# Shaping a minibinder against COA4, mutation by mutation

COA4 is a small mitochondrial protein that helps assemble cytochrome c oxidase, and this version comes from Lophotrochozoa.

Target sequence: MSSSSQGNVVDDNDLDPVESSLQRIGCLEKHWAVQECYADHKDWRKCQTEVKDFRDCVSKSKKVDSPNSAVKH

The site is mostly helical. Its hydrophobic residues include Leu22, Val34, Tyr38, Trp44, Val51, Phe54 and Val58, accompanied by acidic Asp16 and Glu19, polar His31 and Gln35, and basic Lys42, Arg45 and Arg55. Our 89-residue minibinder meets it with its second and third helices.

Starting binder: NRVMRIIIRIVRRMIRIFRYFARRLRENGPSEEEFEREIDELVEALQRIVEEEIEEEGATEEEEEIIYSATNRVIGKLLAAFILLYEQQ

Computed backbone of the complex, before any changes:
């Protein structure tokens, strides 16, 4: 798994608890977009689009936590 | 090695500061404008930790680049985590 290509296929061996939570609700890529933007600009106010997209994703996803353990094994 | 020890110390200090801001965020329930100021304060405090440690250790230019690269990634992660905490309140 050497590629950082699409956000839906992520090696969860290295995810911290926050990243794992974000992966489950489908917002991990937007989290990384905020991180990358900050690394590039060192100014979060230059990252308003990325921040807004991340906030919208998290806000919309509050009801998608669905632990269907009996089915997904 | 020396650079790794500096980075680990910075990250430990960053986590302490993050926990303080996270608790304050929970207690205050800020409005949108207040939240933006909370982000400003958090990021400034995190950046100050990096600057202080670099200066105190007398890091070389090569060491600074490595330290900034690693710690700016951490700041980005903490920024996103802070936003997540706000949205989940």

All structures and outcomes here are computer predictions, and real binding may differ. Each variant is compared with the reference, the best design up to that point.

## 1. Leu79→Trp

The predicted outcome of Leu79→Trp is a large loss of binding. In helix 3, leucine nestles against the target's Val34, Tyr38 and Trp44. Tryptophan keeps Val34 and reaches Val51 but gives up both aromatic partners, suggesting that its ring is too bulky here.

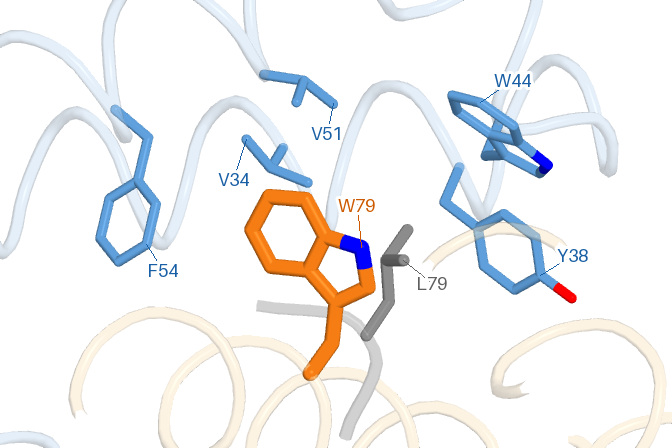
Leu79→Trp, with the old side chain in gray, the new one in orange, and the target's Val34, Tyr38, Trp44 and Val51 in blue. Dashes in these pictures mark polar contacts in a single prediction; the text goes by what most predictions agree on, which may be fewer bonds.

## 2. Ile39→Ala and Glu87→Trp

In terms of predicted binding, Ile39→Ala with Glu87→Trp is a big step backward. Alanine in helix 2 loses isoleucine's contact with the target's Trp44. Tryptophan in helix 3 trades a salt bridge to the target's Arg55 for packing on Val58, Ser59 and Lys62. The binder shifts, and either mutation could be responsible.

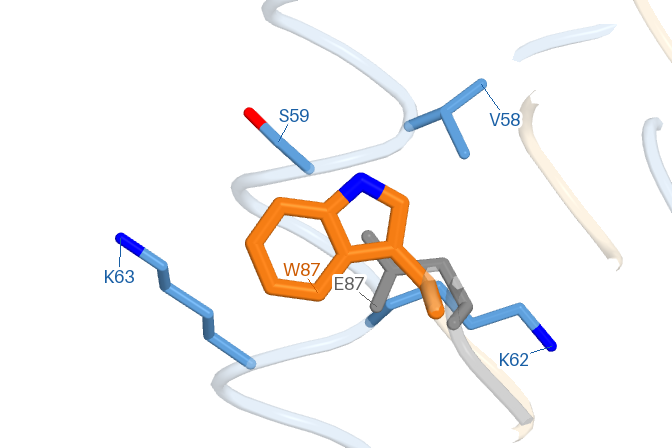
Glu87→Trp near the target's Val58, Ser59 and Lys62, with the old binder laid onto the new pose.

## 3. Ile39→Phe

Given Ile39→Phe, the binder is predicted to bind much worse. The ring leaves the target's Trp44 for Val51, the pose moves, and the binder's Glu36 and Asp40 also lose contacts with Trp44. Shape appears to matter here as well as hydrophobicity.

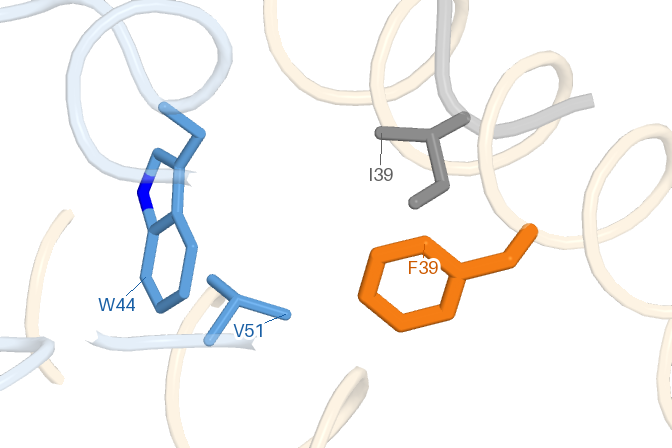
Ile39→Phe beside the target's Trp44 and Val51.

## 4. Tyr86→Glu

Bearing Tyr86→Glu, the binder is expected to bind about as strongly as before. Tyrosine in helix 3 only grazes the target's Arg55, while glutamate forms a salt bridge with it. That arginine already pairs with the binder's Glu32 and Glu87, so another acid may add little.

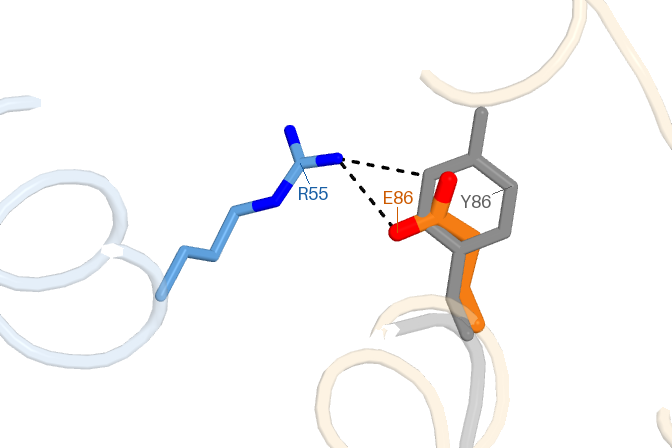
Tyr86→Glu next to the target's Arg55.

## 5. Val43→Ile

The computed outcome of Val43→Ile is a steep drop in binding. This helix 2 side chain switches from the target's Tyr38 to Trp44, while the binder's Glu36 and Ile39 lose their hold on Trp44. In this setting, the extra carbon seems to disturb the surrounding packing.

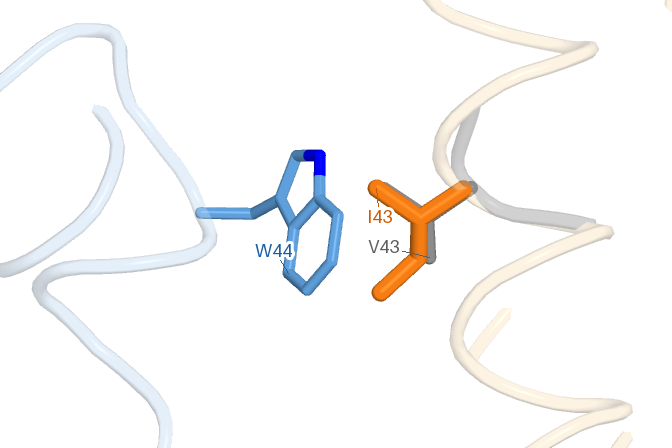
Val43→Ile by the target's Trp44, with the old binder superimposed on the new pose.

## 6. Gln47→Arg and Lys77→His

For predicted binding, Gln47→Arg with Lys77→His is an improvement. Arginine in helix 2 gives up glutamine's hydrogen bonds to the target's Tyr38 and the backbone of Lys42. In helix 3, histidine replaces lysine's salt bridge to the target's Glu19 with hydrogen bonds to Asp16 and His31, and rests against Glu19, His31 and Gln35.

That wider network is a plausible cause, though the mutations are not tested separately. Both carry forward into the new reference.

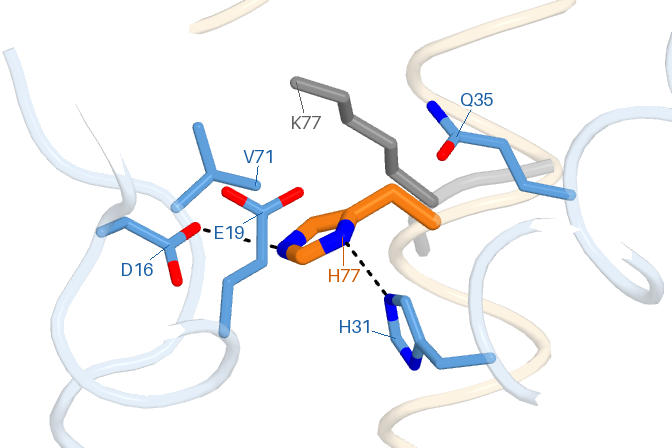
Lys77→His among the target's Asp16, Glu19, His31 and Gln35.

## 7. Phe18→Trp and Ala80→Val

With Phe18→Trp and Ala80→Val, the binder is predicted to bind worse. Position 18, in helix 1, has no lasting target contact either way. In helix 3, valine keeps alanine's contacts with the target's His31 and Val34 and adds Phe54, but the binder's Leu79 loses Val34 and Tyr38. Crowding at position 80 is the likelier explanation, although the tryptophan may contribute.

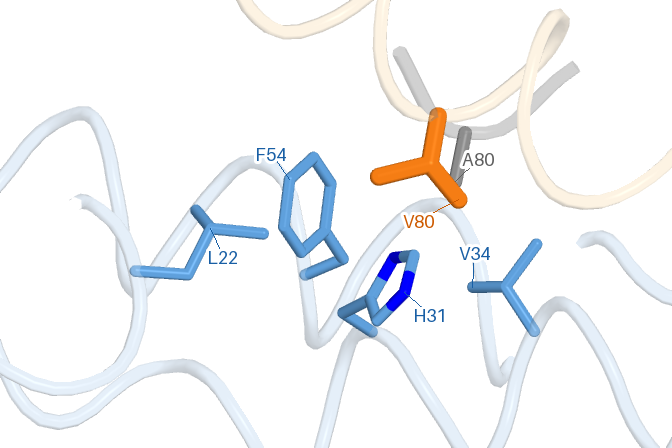
Ala80→Val facing the target's His31, Val34 and Phe54.

## 8. Glu65→Arg

Carrying Glu65→Arg, the binder has essentially unchanged predicted affinity. The pose shifts, but neither side chain at this helix 3 position steadily touches the target, which may be why reversing the charge is tolerated.

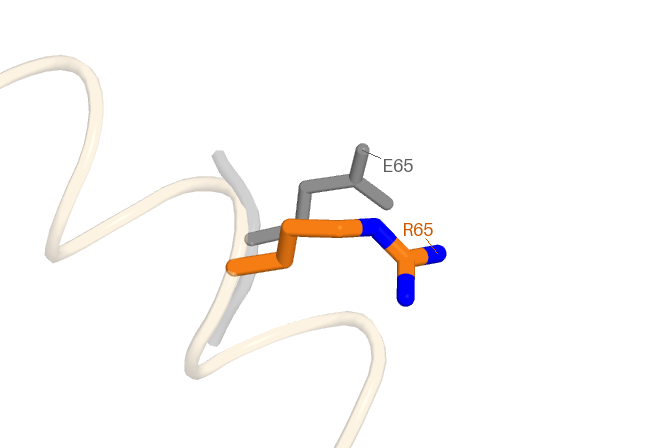
Glu65→Arg, with no target residue close enough to draw.

## 9. Glu32→Gln and Tyr86→Phe

The modelled outcome of Glu32→Gln with Tyr86→Phe is a major loss of binding. In helix 2, glutamine reduces a salt bridge with the target's Arg55 to a hydrogen bond. Phenylalanine, like tyrosine, merely brushes that arginine. Since position 86 tolerated glutamate earlier, the missing charge at 32 is the stronger suspect, though unproven.

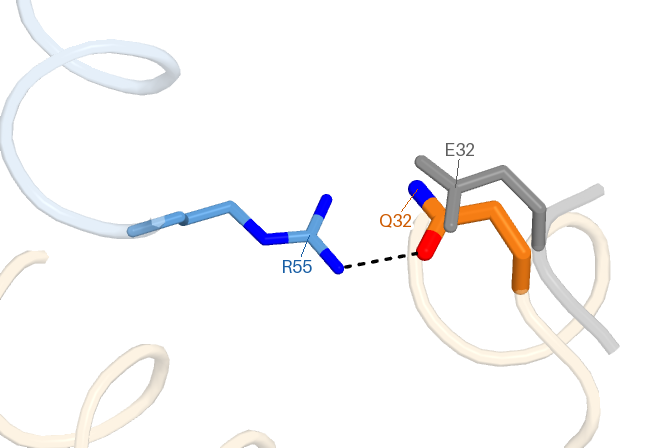
Glu32→Gln beside the target's Arg55.

## 10. Ala81→Asp

In terms of computed binding, Ala81→Asp is a step forward. Alanine in helix 3 scarcely reaches the target's His31, whereas aspartate hydrogen-bonds to it, and the binder's His77 gives up its own bond to that ring. A short carboxylate may simply be the better partner. Asp81 joins the reference.

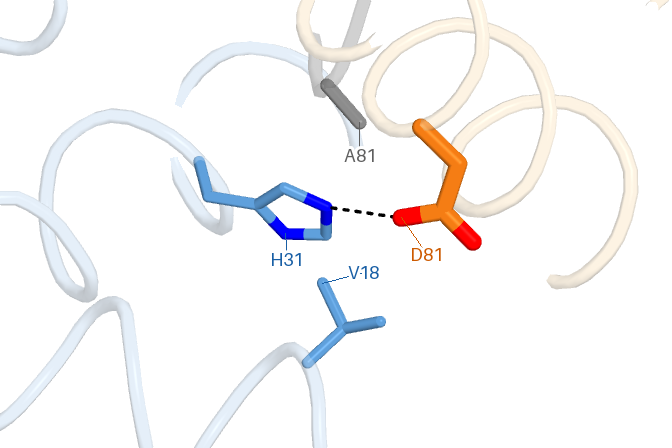
Ala81→Asp near the target's His31 and Val18.

## 11. Leu84→Val

If it receives Leu84→Val, the binder is expected to bind far less well. Leucine in helix 3 spans the target's Leu22, Phe54 and Val58. Valine retains the first two but exchanges Val58 for Val18. It is probably too short to fill this hydrophobic patch, and it also favors helices less.

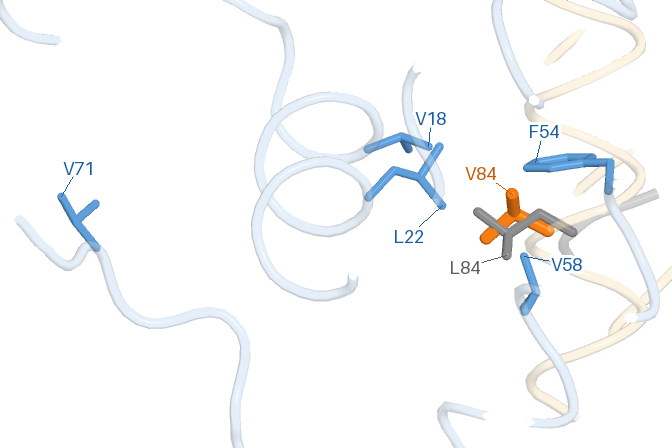
Leu84→Val among the target's Val18, Leu22, Phe54 and Val58.

## 12. His77→Arg

Bearing His77→Arg, the binder is predicted to bind more strongly. In the reference, histidine lies against the target's Glu19, His31 and Gln35 and hydrogen-bonds to Gln35. Arginine keeps the packing on His31 and Gln35 and forms salt bridges with both Asp16 and Glu19. Its long arm and broad positive tip seem well matched to the two acids, and it carries forward.

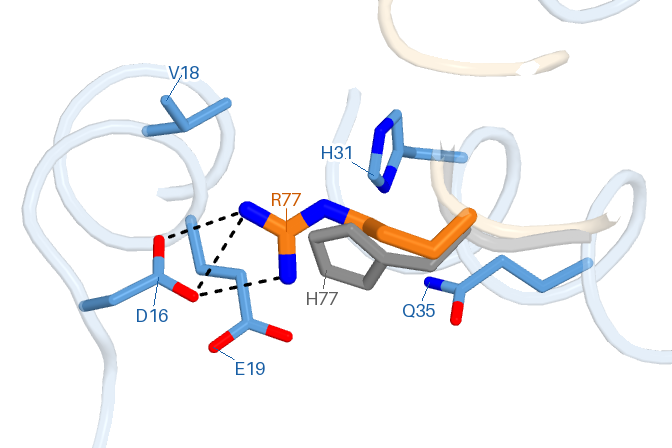
His77→Arg with the target's Asp16, Glu19, His31 and Gln35.

## 13. Gln88→Leu

The expected outcome of Gln88→Leu is no real change in binding. Near the binder's C-terminus, glutamine skims the target's Val58 and Lys62, and leucine settles against Lys62. Packing on a flexible lysine at the rim probably offers little, so glutamine stays.

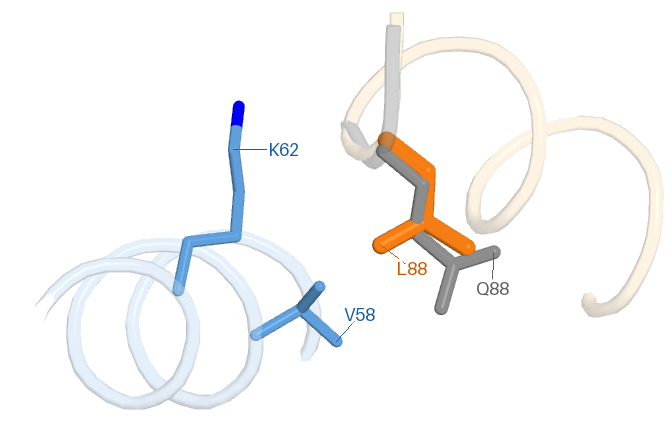
Gln88→Leu near the target's Val58 and Lys62.

## 14. Ala80→Gln

For modelled binding, Ala80→Gln is a serious setback. Glutamine adds hydrogen bonds to the target's His31 and Gln35 and touches Phe54. However, the binder's Arg77 loses its salt bridge to the target's Glu19, and Val43 comes off Tyr38. As with valine, a larger residue here seems to gain contacts at its neighbors' expense.

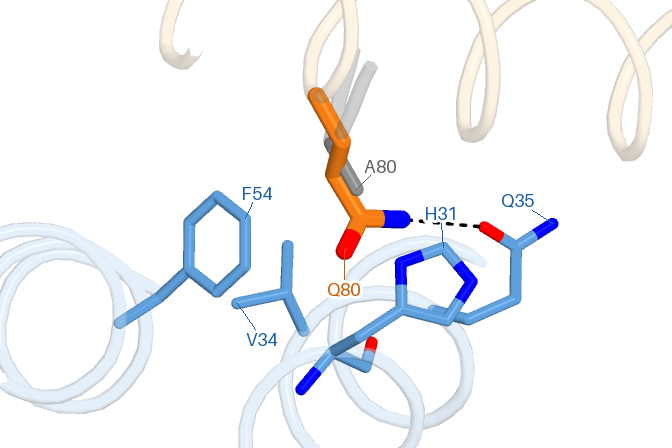
Ala80→Gln against the target's His31, Val34, Gln35 and Phe54.

## 15. Ile39→Phe and Arg77→Val

Given Ile39→Phe and Arg77→Val, the binder is expected to bind much more weakly. No reliable pose emerges, so the new contacts cannot be read. Phe39 was already unfavorable alone, and valine cannot replace arginine's salt bridges to the target's Asp16 and Glu19, so both may contribute.

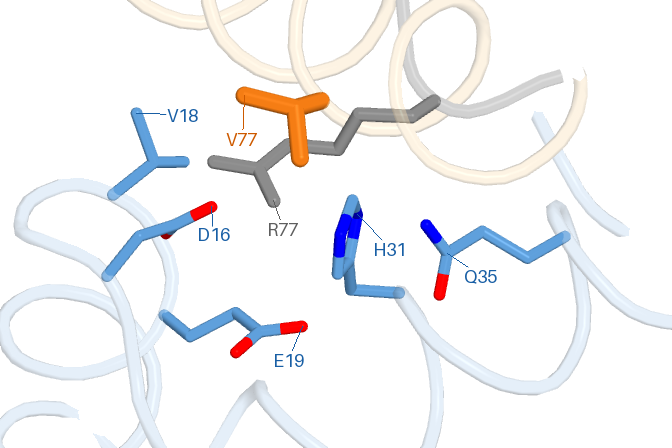
Arg77→Val, shown with the target's Asp16, Glu19, His31 and Gln35.

## 16. Arg77→Ile and Asp81→Glu

With Arg77→Ile and Asp81→Glu, the binder has far lower predicted affinity. Isoleucine loses both salt bridges and keeps only the target's Gln35. Glutamate, one carbon longer than aspartate, loses the hydrogen bond to the target's His31. The polar network largely disappears, though each mutation's share of the damage is unknown.

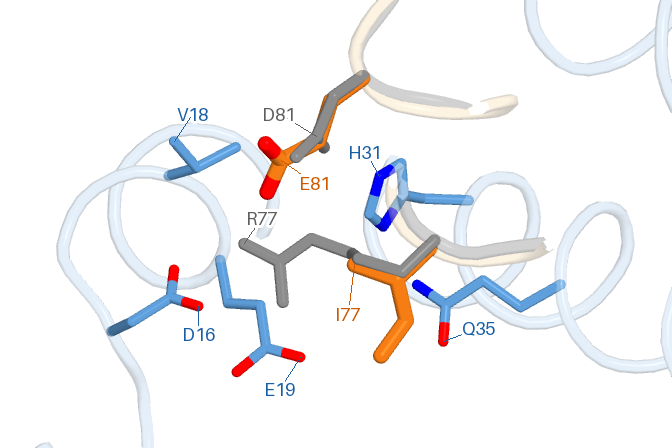
Arg77→Ile and Asp81→Glu near the target's Asp16, Val18, Glu19, His31 and Gln35.

## 17. Val43→Ile and Arg73→Leu

The predicted outcome of Val43→Ile with Arg73→Leu is little change in binding. This time isoleucine keeps the target's Tyr38 while adding Trp44, and position 73 in helix 3 hardly touches the target's Ala39 either way. The contrast with variant 5 suggests that isoleucine's fit depends on context, whether Leu73 or the mutations adopted since. Neither change is kept.

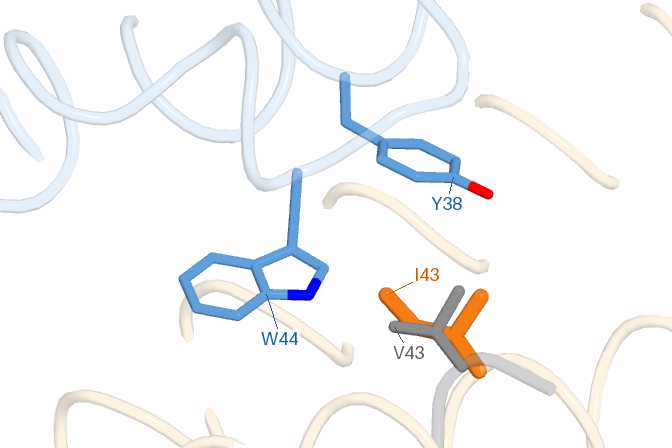
Val43→Ile beside the target's Tyr38 and Trp44.

## 18. Arg47→Gln and Gly76→Ala

In terms of expected binding, Arg47→Gln with Gly76→Ala is neither a gain nor a loss. In the current reference, arginine hydrogen-bonds to the backbone of the target's Lys42, and glutamine bonds to Tyr38 instead. Alanine in helix 3 firms up glycine's faint contact with the target's Gln35 and Tyr38. Both positions may be permissive, or the effects may cancel. The reference stands.

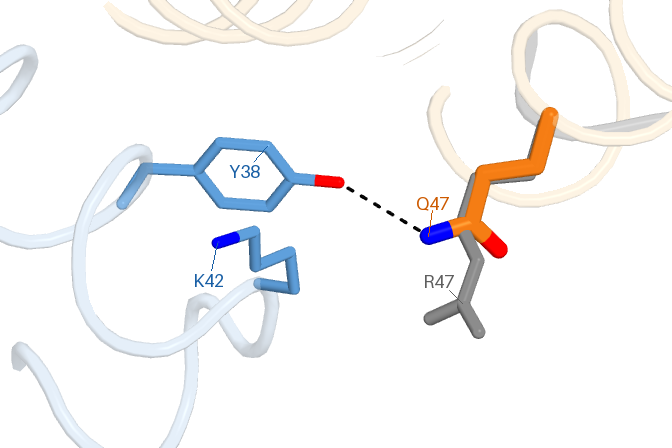
Arg47→Gln near the target's Tyr38 and Lys42.

## What COA4 wants from a binder

The best design is variant 12, which differs from the start by Gln47→Arg, Lys77→Arg and Ala81→Asp. It is predicted to bind far better, with a confidently modelled interface.

Final binder: NRVMRIIIRIVRRMIRIFRYFARRLRENGPSEEEFEREIDELVEALRRIVEEEIEEEGATEEEEEIIYSATNRVIGRLLADFILLYEQQ

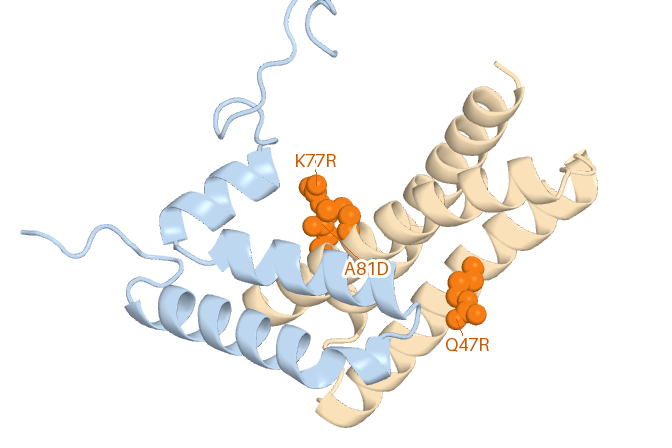
The final complex, with the target in pale blue, the binder in pale orange, and side chains that differ from the start as orange spheres.

The predictions favor a closely fitted aliphatic core. The binder's Ile39 sits on the target's Trp44, Leu79 on Val34, Tyr38 and Trp44, and Leu84 on Leu22, Phe54 and Val58. The binder's Ile75 and Ile83, never varied, extend that surface. Position 80 does best as a small alanine, and valine is the safer choice at 43.

Around the core, they favor complementary polar groups: arginine at 77 for the target's Asp16 and Glu19, and aspartate at 81 for its His31. The binder's Glu32 and Glu87 pair with the target's Arg55, and Asp40 with Arg45, though none of these acids was changed alone.

They disfavor aromatic rings at 39 or 79, extra bulk at 80, a shorter residue at 84, and variants that put a hydrophobic residue at 77 or remove the charge at 32 or 87. Adding contacts at rim positions 86 and 88 brings no predicted benefit.